Scientist: The target is D-ribose pyranase from Bacillota, possibly just one domain of it. Our nanobody's site lies mostly on its beta strands, with some helix and loop residues.

Target sequence: MSGRRPTLSEVLDLLGHGERVFIIHRLGPHECEAVVEGTIEEVKKTAAVEVCGDNIVERIAGELSDASDPWDDAVPILIITIGGKGANL

Starting nanobody: QVQLVESGGALVQPGGSLRLSCAASGFTSSIAINRWYRQAPGKEREWVAGIDGTGNFPSYEDSVEGRFTISRDDARNTVYLQMNSLKPEDTAVYYCTKRTFDLDTYRSRTYWGQGTQVTVSS

A model of the two together, with the target as the first chain:
């Protein structure tokens, strides 16, 4: 635990099933890919998460409130950024 | 100056088809997920369909799966919703959204179009 970053699968297993997430795959310093958005239950069923489940989580952040676009997103979202595969493969 | 504009809403008979378009302009990042929502009179807004940033993984609400198809044309910055076998219960204002991600700030933001009316009437 200490000193090792978790995989996407491990992080998703720790979150409540009603939490909403936005998963971003960082491919390089200037390159990212939006993977999936949804509740934990929804995203864990996707082929995208099956493919990326072993990728290392680099960052988890709550989305800041956006005063310019109120209330259309009624539920806060966690932004999970993943990188490459872990060394333990 | 970012903007999402829906078009294609119309009055159609049950069993008919429509294609909705959601044209995006002014966006500088392609790191985004696109979704369609709808809101019928007196009801809460509901999710209809979504498509991931690669365009490879569409998803649908149960009542529209098999009838509706979401797709992207990245060259035209446009997302489509092909609606077949339309039913009176599909009557709603349809909204497209785009949730973007900014690599420099690690923030996301959701943009909404103004909506396009679809009416299915026998």
């Amino acid at each position: 635990m200490s000193g090792r970053r978790p995989t996407l699968s491990e992080v998703l297993d720790l979150l409540g099933h009603g939490e909403r997430v936005f998963i971003i795959h960082r491919l390089g310093p200037h390159e990212c890919e939006a993977v999936v958005e949804g509740t934990i239950e929804e995203v864990k069923k996707t082929a995208a998460v099956e493919v990326c489940g072993d990728n290392i989580v680099e960052r988890i952040a709550g989305e800041l409130s956006d005063a310019s676009d109120p209330w259309d997103d009624a539920v806060p979202i966690l932004i999970i950024t993943i990188g490459g595969k872990g060394a333990n493969l | 100056q970012v903007q999402l504009v829906e078009s294609g809403g119309a009055l159609v008979q049950p069993g008919g088809s429509l294609r909705l378009s959601c044209a995006a302009s002014g966006f500088t990042s392609s790191i985004a997920i696109n979704r369609w929502y709808r809101q019928a009179p007196g009801k809460e807004r509901e999710w209809v369909a979504g498509i991931d940033g690669t365009g490879n993984f569409p998803s649908y609400e149960d009542s529209v799966e098999g009838r509706f198809t979401i797709s992207r044309d990245d060259a035209r910055n446009t997302v489509y919703l092909q609606m077949n076998s339309l039913k009176p219960e599909d009557t709603a204002v349809y909204y497209c959204t785009k949730r973007t991600f900014d690599l420099d700030t690690y923030r996301s933001r959701t943009y909404w179009g103004q909506g396009t009316q679809v009416t299915v009437s026998s």

Colleague: All structures and effects on binding here come from computation, not measurement.

Scientist: The first trial changes I to E at binder position 33, which rests against target F22, A34 and V36. What happens?

Colleague: It is predicted to bind worse, with no reliable pose. A charge probably suits that hydrophobic patch poorly.

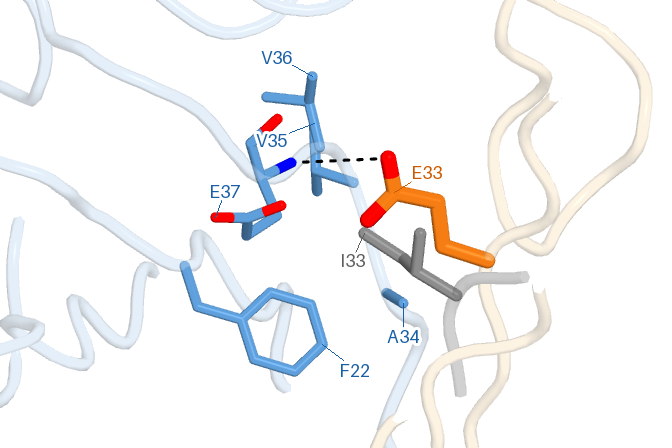
I to E at position 33 near target F22, A34 and V36, with the old side chain gray, the new orange and target residues blue. Only one of the repeated predictions is pictured each time, with dashes for its possible hydrogen bonds; some don't hold up in repeat predictions, and the text doesn't count them.

Scientist: What about I to D at 33, Y to R at 106 and T to R at 110? Binder Y106 lies against target R59, while T110 grazes target D69.

Colleague: The modelled interaction gets weaker, and the pose is uncertain. Another acid at 33, or repulsion from target R59, could be responsible.

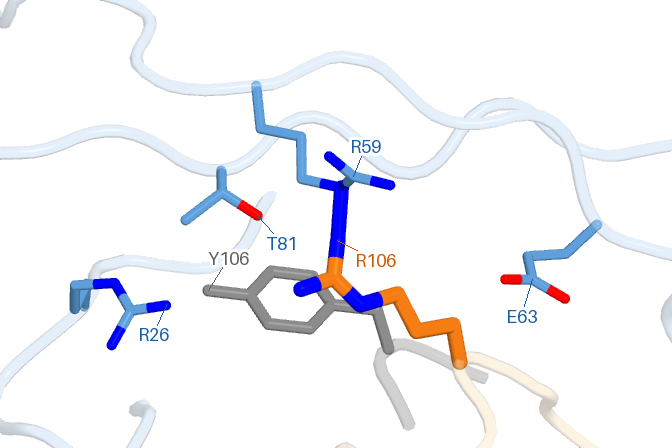
Y to R at position 106, near target R59 and E63.

Scientist: Next come I to Y at 31, R to K at 99 and F to M at 101. On the target, position 31 touches C32, E33 and A34; 99 touches F22 and pairs with E37; and 101 covers F22, I24 and I79.

Colleague: A predicted loss, without a dependable pose. Hydrophobic packing may suffer, but no single mutation can be blamed.

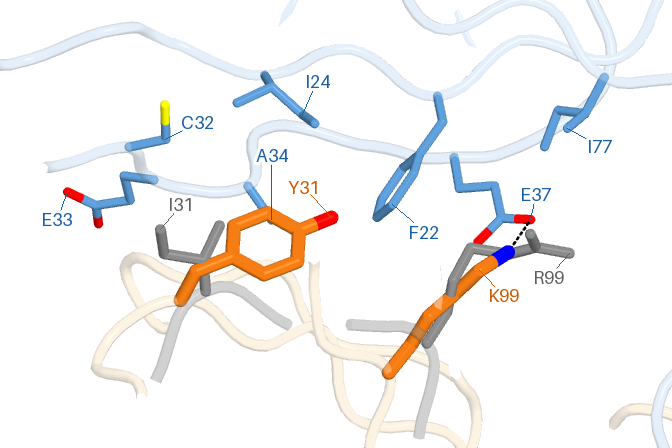
R to K at 99 and I to Y at 31, near target F22, E33 and E37.

Scientist: And F to V at 101 alone, replacing the ring over target F22, I24 and I79?

Colleague: That is predicted to be damaging. Its placement is unclear, but valine is probably too small to span those residues.

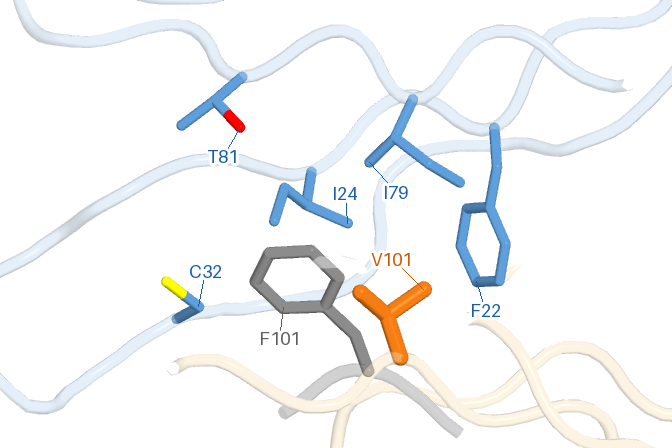
F to V at position 101, near target F22, I24 and I79.

Scientist: How about G to R at 55, where glycine has no steady contact?

Colleague: It is predicted to bind better and becomes the template, the design that further mutations build on. Arginine forms a hydrogen bond with target H25 and a salt bridge with target E33, which binder T54 now hydrogen-bonds too. These plausibly outweigh a lost backbone bond between binder G53 and target A34.

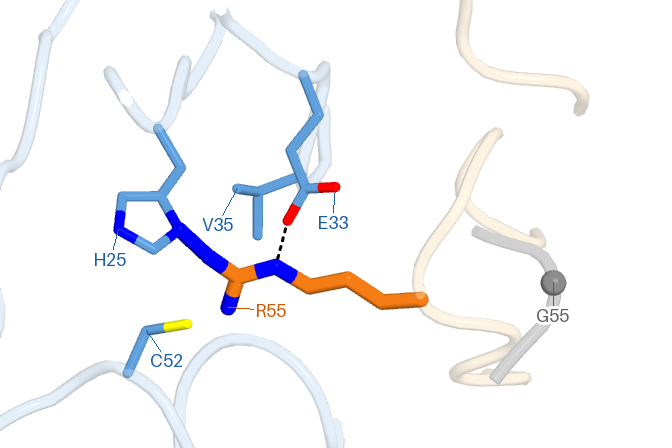
G to R at position 55, near target H25 and E33, with the old binder laid onto the new pose.

Scientist: Binder D52 touches target V35. What does D to E at 52 do?

Colleague: Predicted binding holds level, so the template stays. The longer acid touches target V36 instead, apparently an even trade.

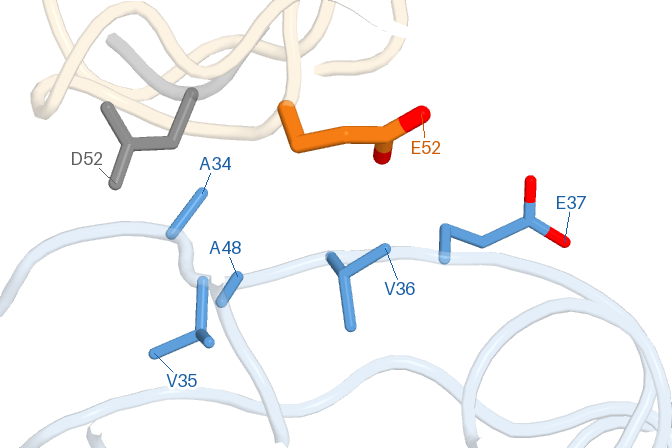
D to E at position 52, near target V35 and V36.

Scientist: And I to N at 31, currently against target C32 and E33?

Colleague: It is predicted to be tolerated, but isn't kept. Asparagine retains only target E33, while binder G53 regains its backbone bond, perhaps compensating.

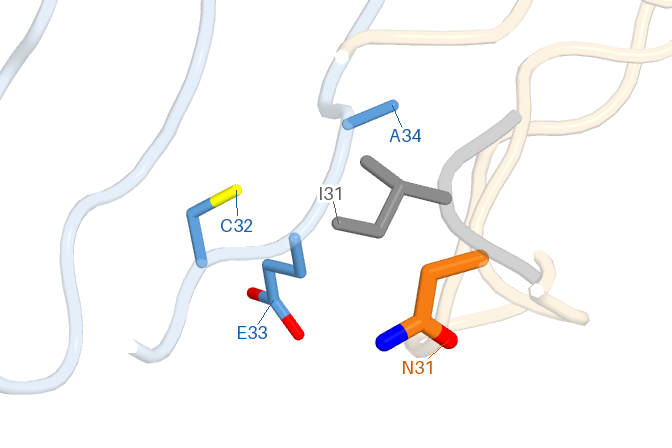
I to N at position 31, near target C32, E33 and A34.

Scientist: Next is T to K at 100, which only brushes target F22.

Colleague: The modelled interaction gets weaker, with no trustworthy pose. That faint contact doesn't explain why.

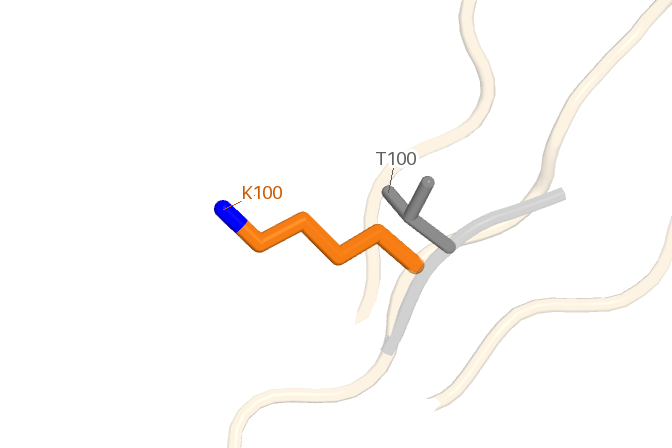
T to K at position 100, with no target residue close enough to draw.

Scientist: What about R to I at 55, the partner of target H25 and E33?

Colleague: This variant is predicted to bind worse. Its pose is unresolved, but a hydrophobic side chain probably suits those polar neighbours poorly.

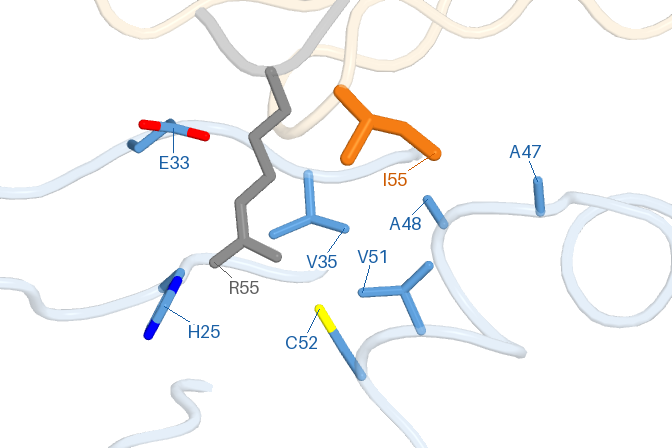
R to I at position 55, near target H25 and E33.

Scientist: Now take D to E at 52, R to Q at 55 and L to Y at 103. That leucine meets target H30, E31 and C32.

Colleague: There is little predicted change, and the template stands. Position 52 switches to target V36, glutamine has no steady contact, and tyrosine keeps only target C32. New contacts may compensate: binder R99 reaches target I77, and binder R107 pairs with target E63.

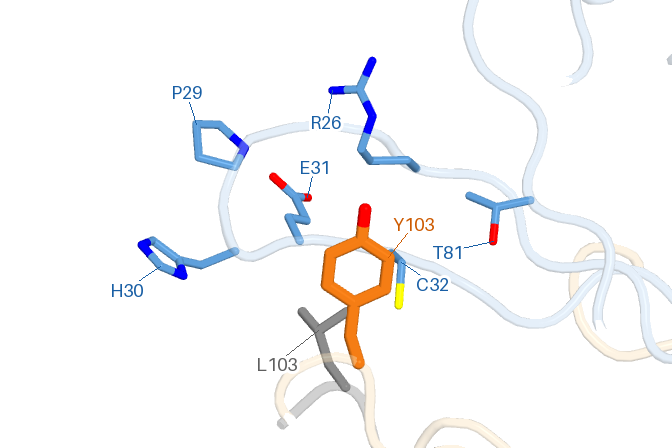
L to Y at position 103, near target H30, E31 and C32.

Scientist: How about R to K at 99, F to M at 101 and Y to N at 111? The first two share target F22, and the tyrosine skims target S68.

Colleague: Together they are predicted to be damaging, leaving no convincing pose. Both trials containing the first two mutations lose ground, which casts suspicion on that pair without isolating either.

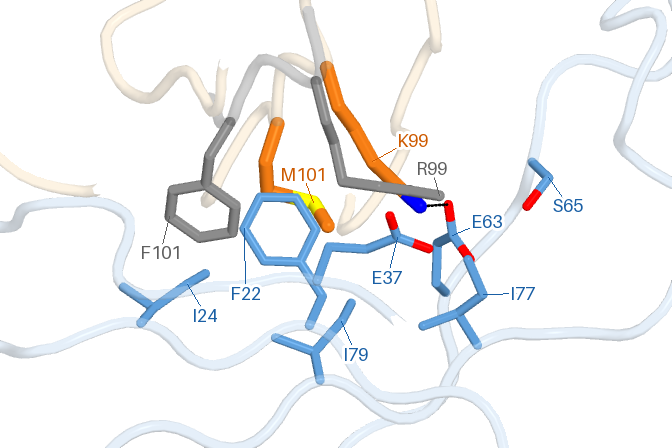
R to K at 99 and F to M at 101, near target F22, E37 and I79.

Scientist: And Y to D at 106? The tyrosine lies against target R59 and I79 and hydrogen-bonds to target T81.

Colleague: The modelled interaction is about as strong, and tyrosine stays. Aspartate forms a salt bridge with target R59, possibly offsetting the lost packing. Binder T54 and R55 also lose their hydrogen bond and salt bridge to target E33, so those seem dispensable here.

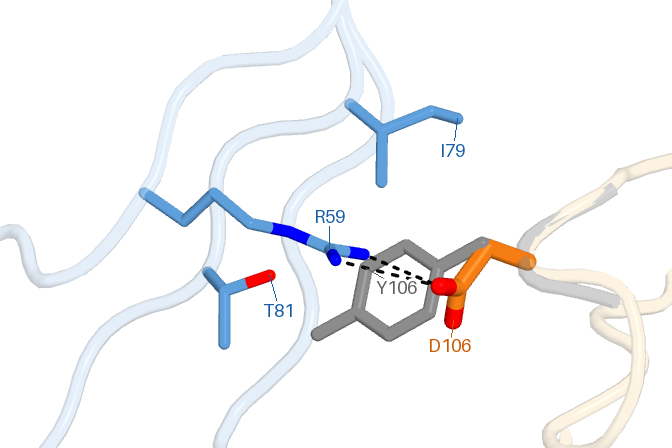
Y to D at position 106, near target R59, I79 and T81.

Scientist: What of N to T at 34, which has no steady target contact?

Colleague: A predicted gain, and it joins the template. Threonine has no steady contact either, so the effect may be indirect. Binder R99 picks up target I77 and binder W112 picks up target P70, while binder F101 leaves target C32.

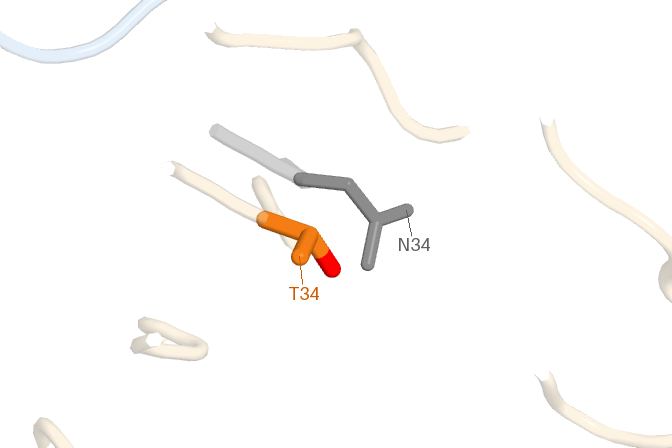
N to T at position 34, with no target residue close enough to draw.

Scientist: Next are I to W at 33, L to V at 103 and S to R at 108. On the target, position 33 touches F22, A34, V36 and E37; 103 touches H30 and C32; and 108 touches F22.

Colleague: The design is predicted to bind far worse. The pose shifts, and although valine and arginine make hydrogen bonds to target R26 and L64 respectively, tryptophan merely grazes target E37. Its bulk may not fit where isoleucine does, though this trial can't separate the three.

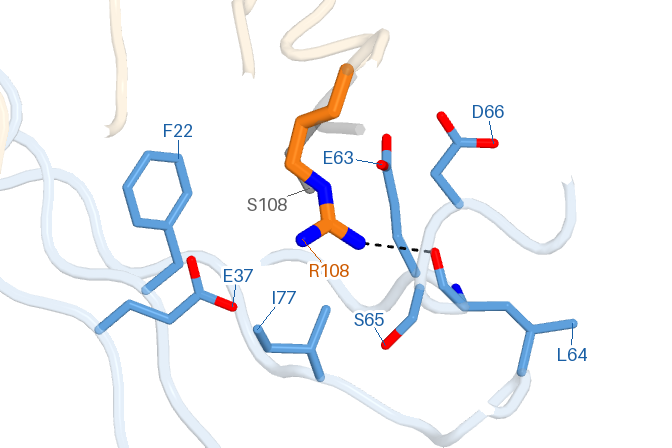
S to R at position 108, near target F22 and L64.

Scientist: Then R to Y at 35, F to L at 101 and Y to W at 106? Binder R35 forms salt bridges with target E37 and E42, and both rings touch target I79.

Colleague: A large predicted loss, with no reliable pose. Removing salt bridges while reshaping two packing residues is a plausible cause.

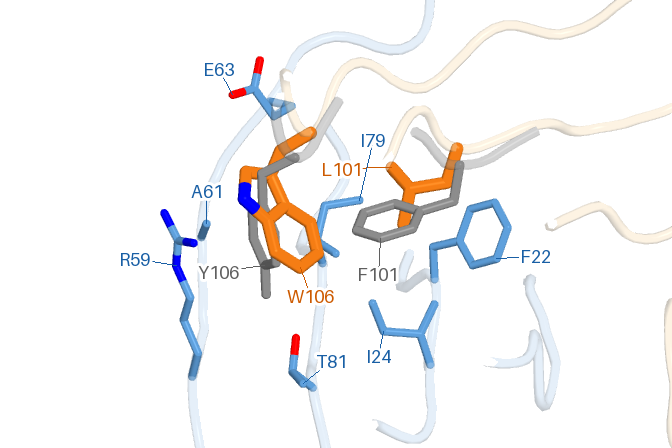
Y to W at 106 and F to L at 101, near target F22, R59 and I79.

Scientist: What about T to N at 54, S to G at 59 and F to S at 101? These contact target E33, T46 and the F22 patch, respectively.

Colleague: The modelled interaction gets much weaker, and the binder can't be placed confidently. Losing the ring may contribute, as valine at 101 suggests.

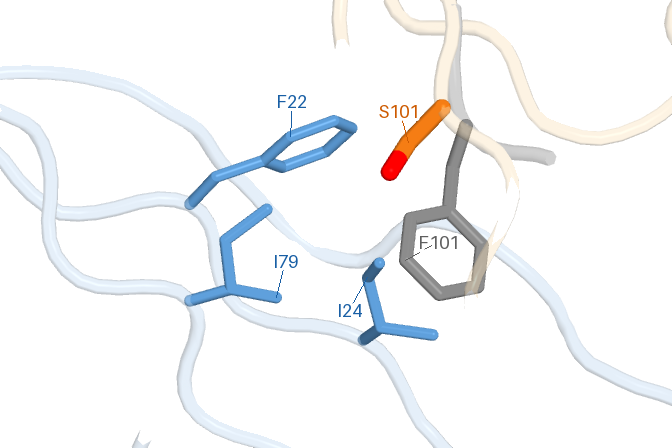
F to S at position 101, near target F22, I24 and I79.

Scientist: Now R to K at 35, G to T at 53 and R to F at 99. On the target, position 35 pairs with E37 and E42; 53 brushes A34; and 99 touches F22 and I77, pairing with E37 close to R20.

Colleague: The set is predicted to be advantageous and enters the template. Lysine keeps both salt bridges, and threonine has no steady contact. Phenylalanine gives up a salt bridge but still lies against target F22, E37 and I77. Less repulsion from target R20 may help, though the credit can't be divided.

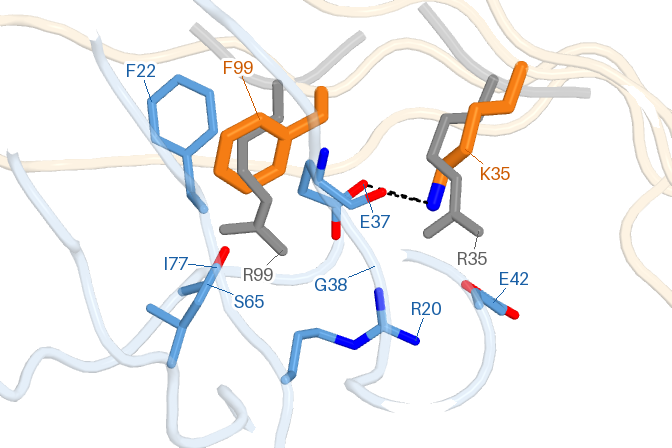
R to F at 99 and R to K at 35, near target R20, F22, E37 and E42.

Scientist: And Y to E at 106, whose ring now meets target R59, A61, E63 and I79?

Colleague: It is predicted to bind worse. Glutamate makes just a salt bridge with target R59. Since aspartate is tolerated in an earlier template, the ring's broader packing here may be harder to replace.

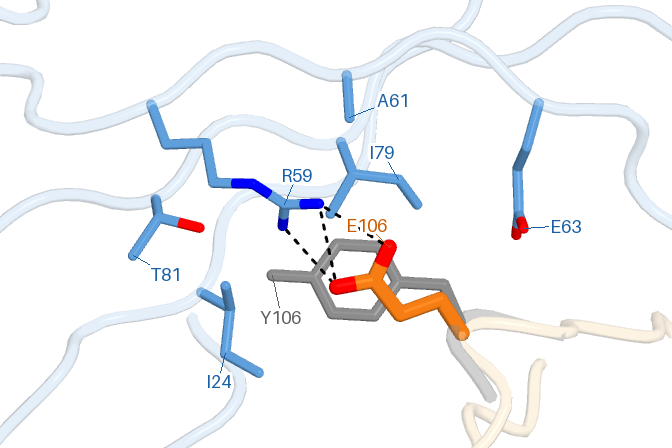
Y to E at position 106, near target R59, A61, E63 and I79.

Scientist: Which design ranks highest overall?

Colleague: The one with N to T at 34, R to K at 35, G to T at 53, G to R at 55 and R to F at 99. It is predicted to bind far better than the start, with moderate confidence in its interface.

Its sequence: QVQLVESGGALVQPGGSLRLSCAASGFTSSIAITKWYRQAPGKEREWVAGIDTTRNFPSYEDSVEGRFTISRDDARNTVYLQMNSLKPEDTAVYYCTKFTFDLDTYRSRTYWGQGTQVTVSS

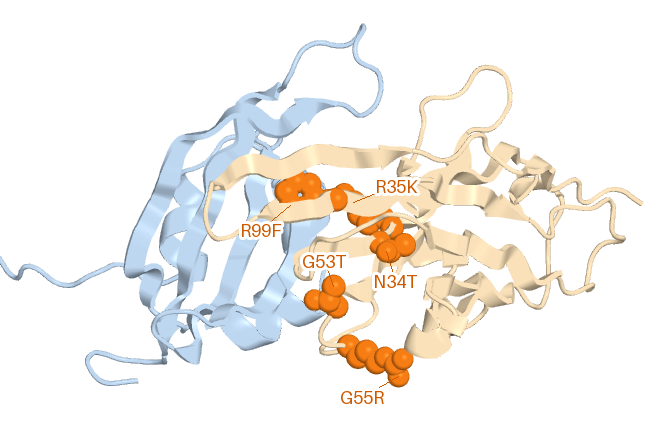
The final complex, with the target pale blue, the binder pale orange and side chains differing from the start as orange spheres.

Scientist: So what does this target want from a binder?

Colleague: The predictions favor hydrophobic side chains around target F22: isoleucine at binder position 33 and phenylalanine at 101 and probably 99. They also favor a positive residue at 35 facing target E37 and E42, though 35 and 99 change only in combinations. Tyrosine at 106 suits the surface around target R59. Arginine at 55 is preferred to glycine or isoleucine, although its contacts don't persist in the final model and glutamine is tolerated in one combination. The predictions argue against acids and possibly bulk at 33, smaller side chains at 101, lysine at 100 and glutamate at 106.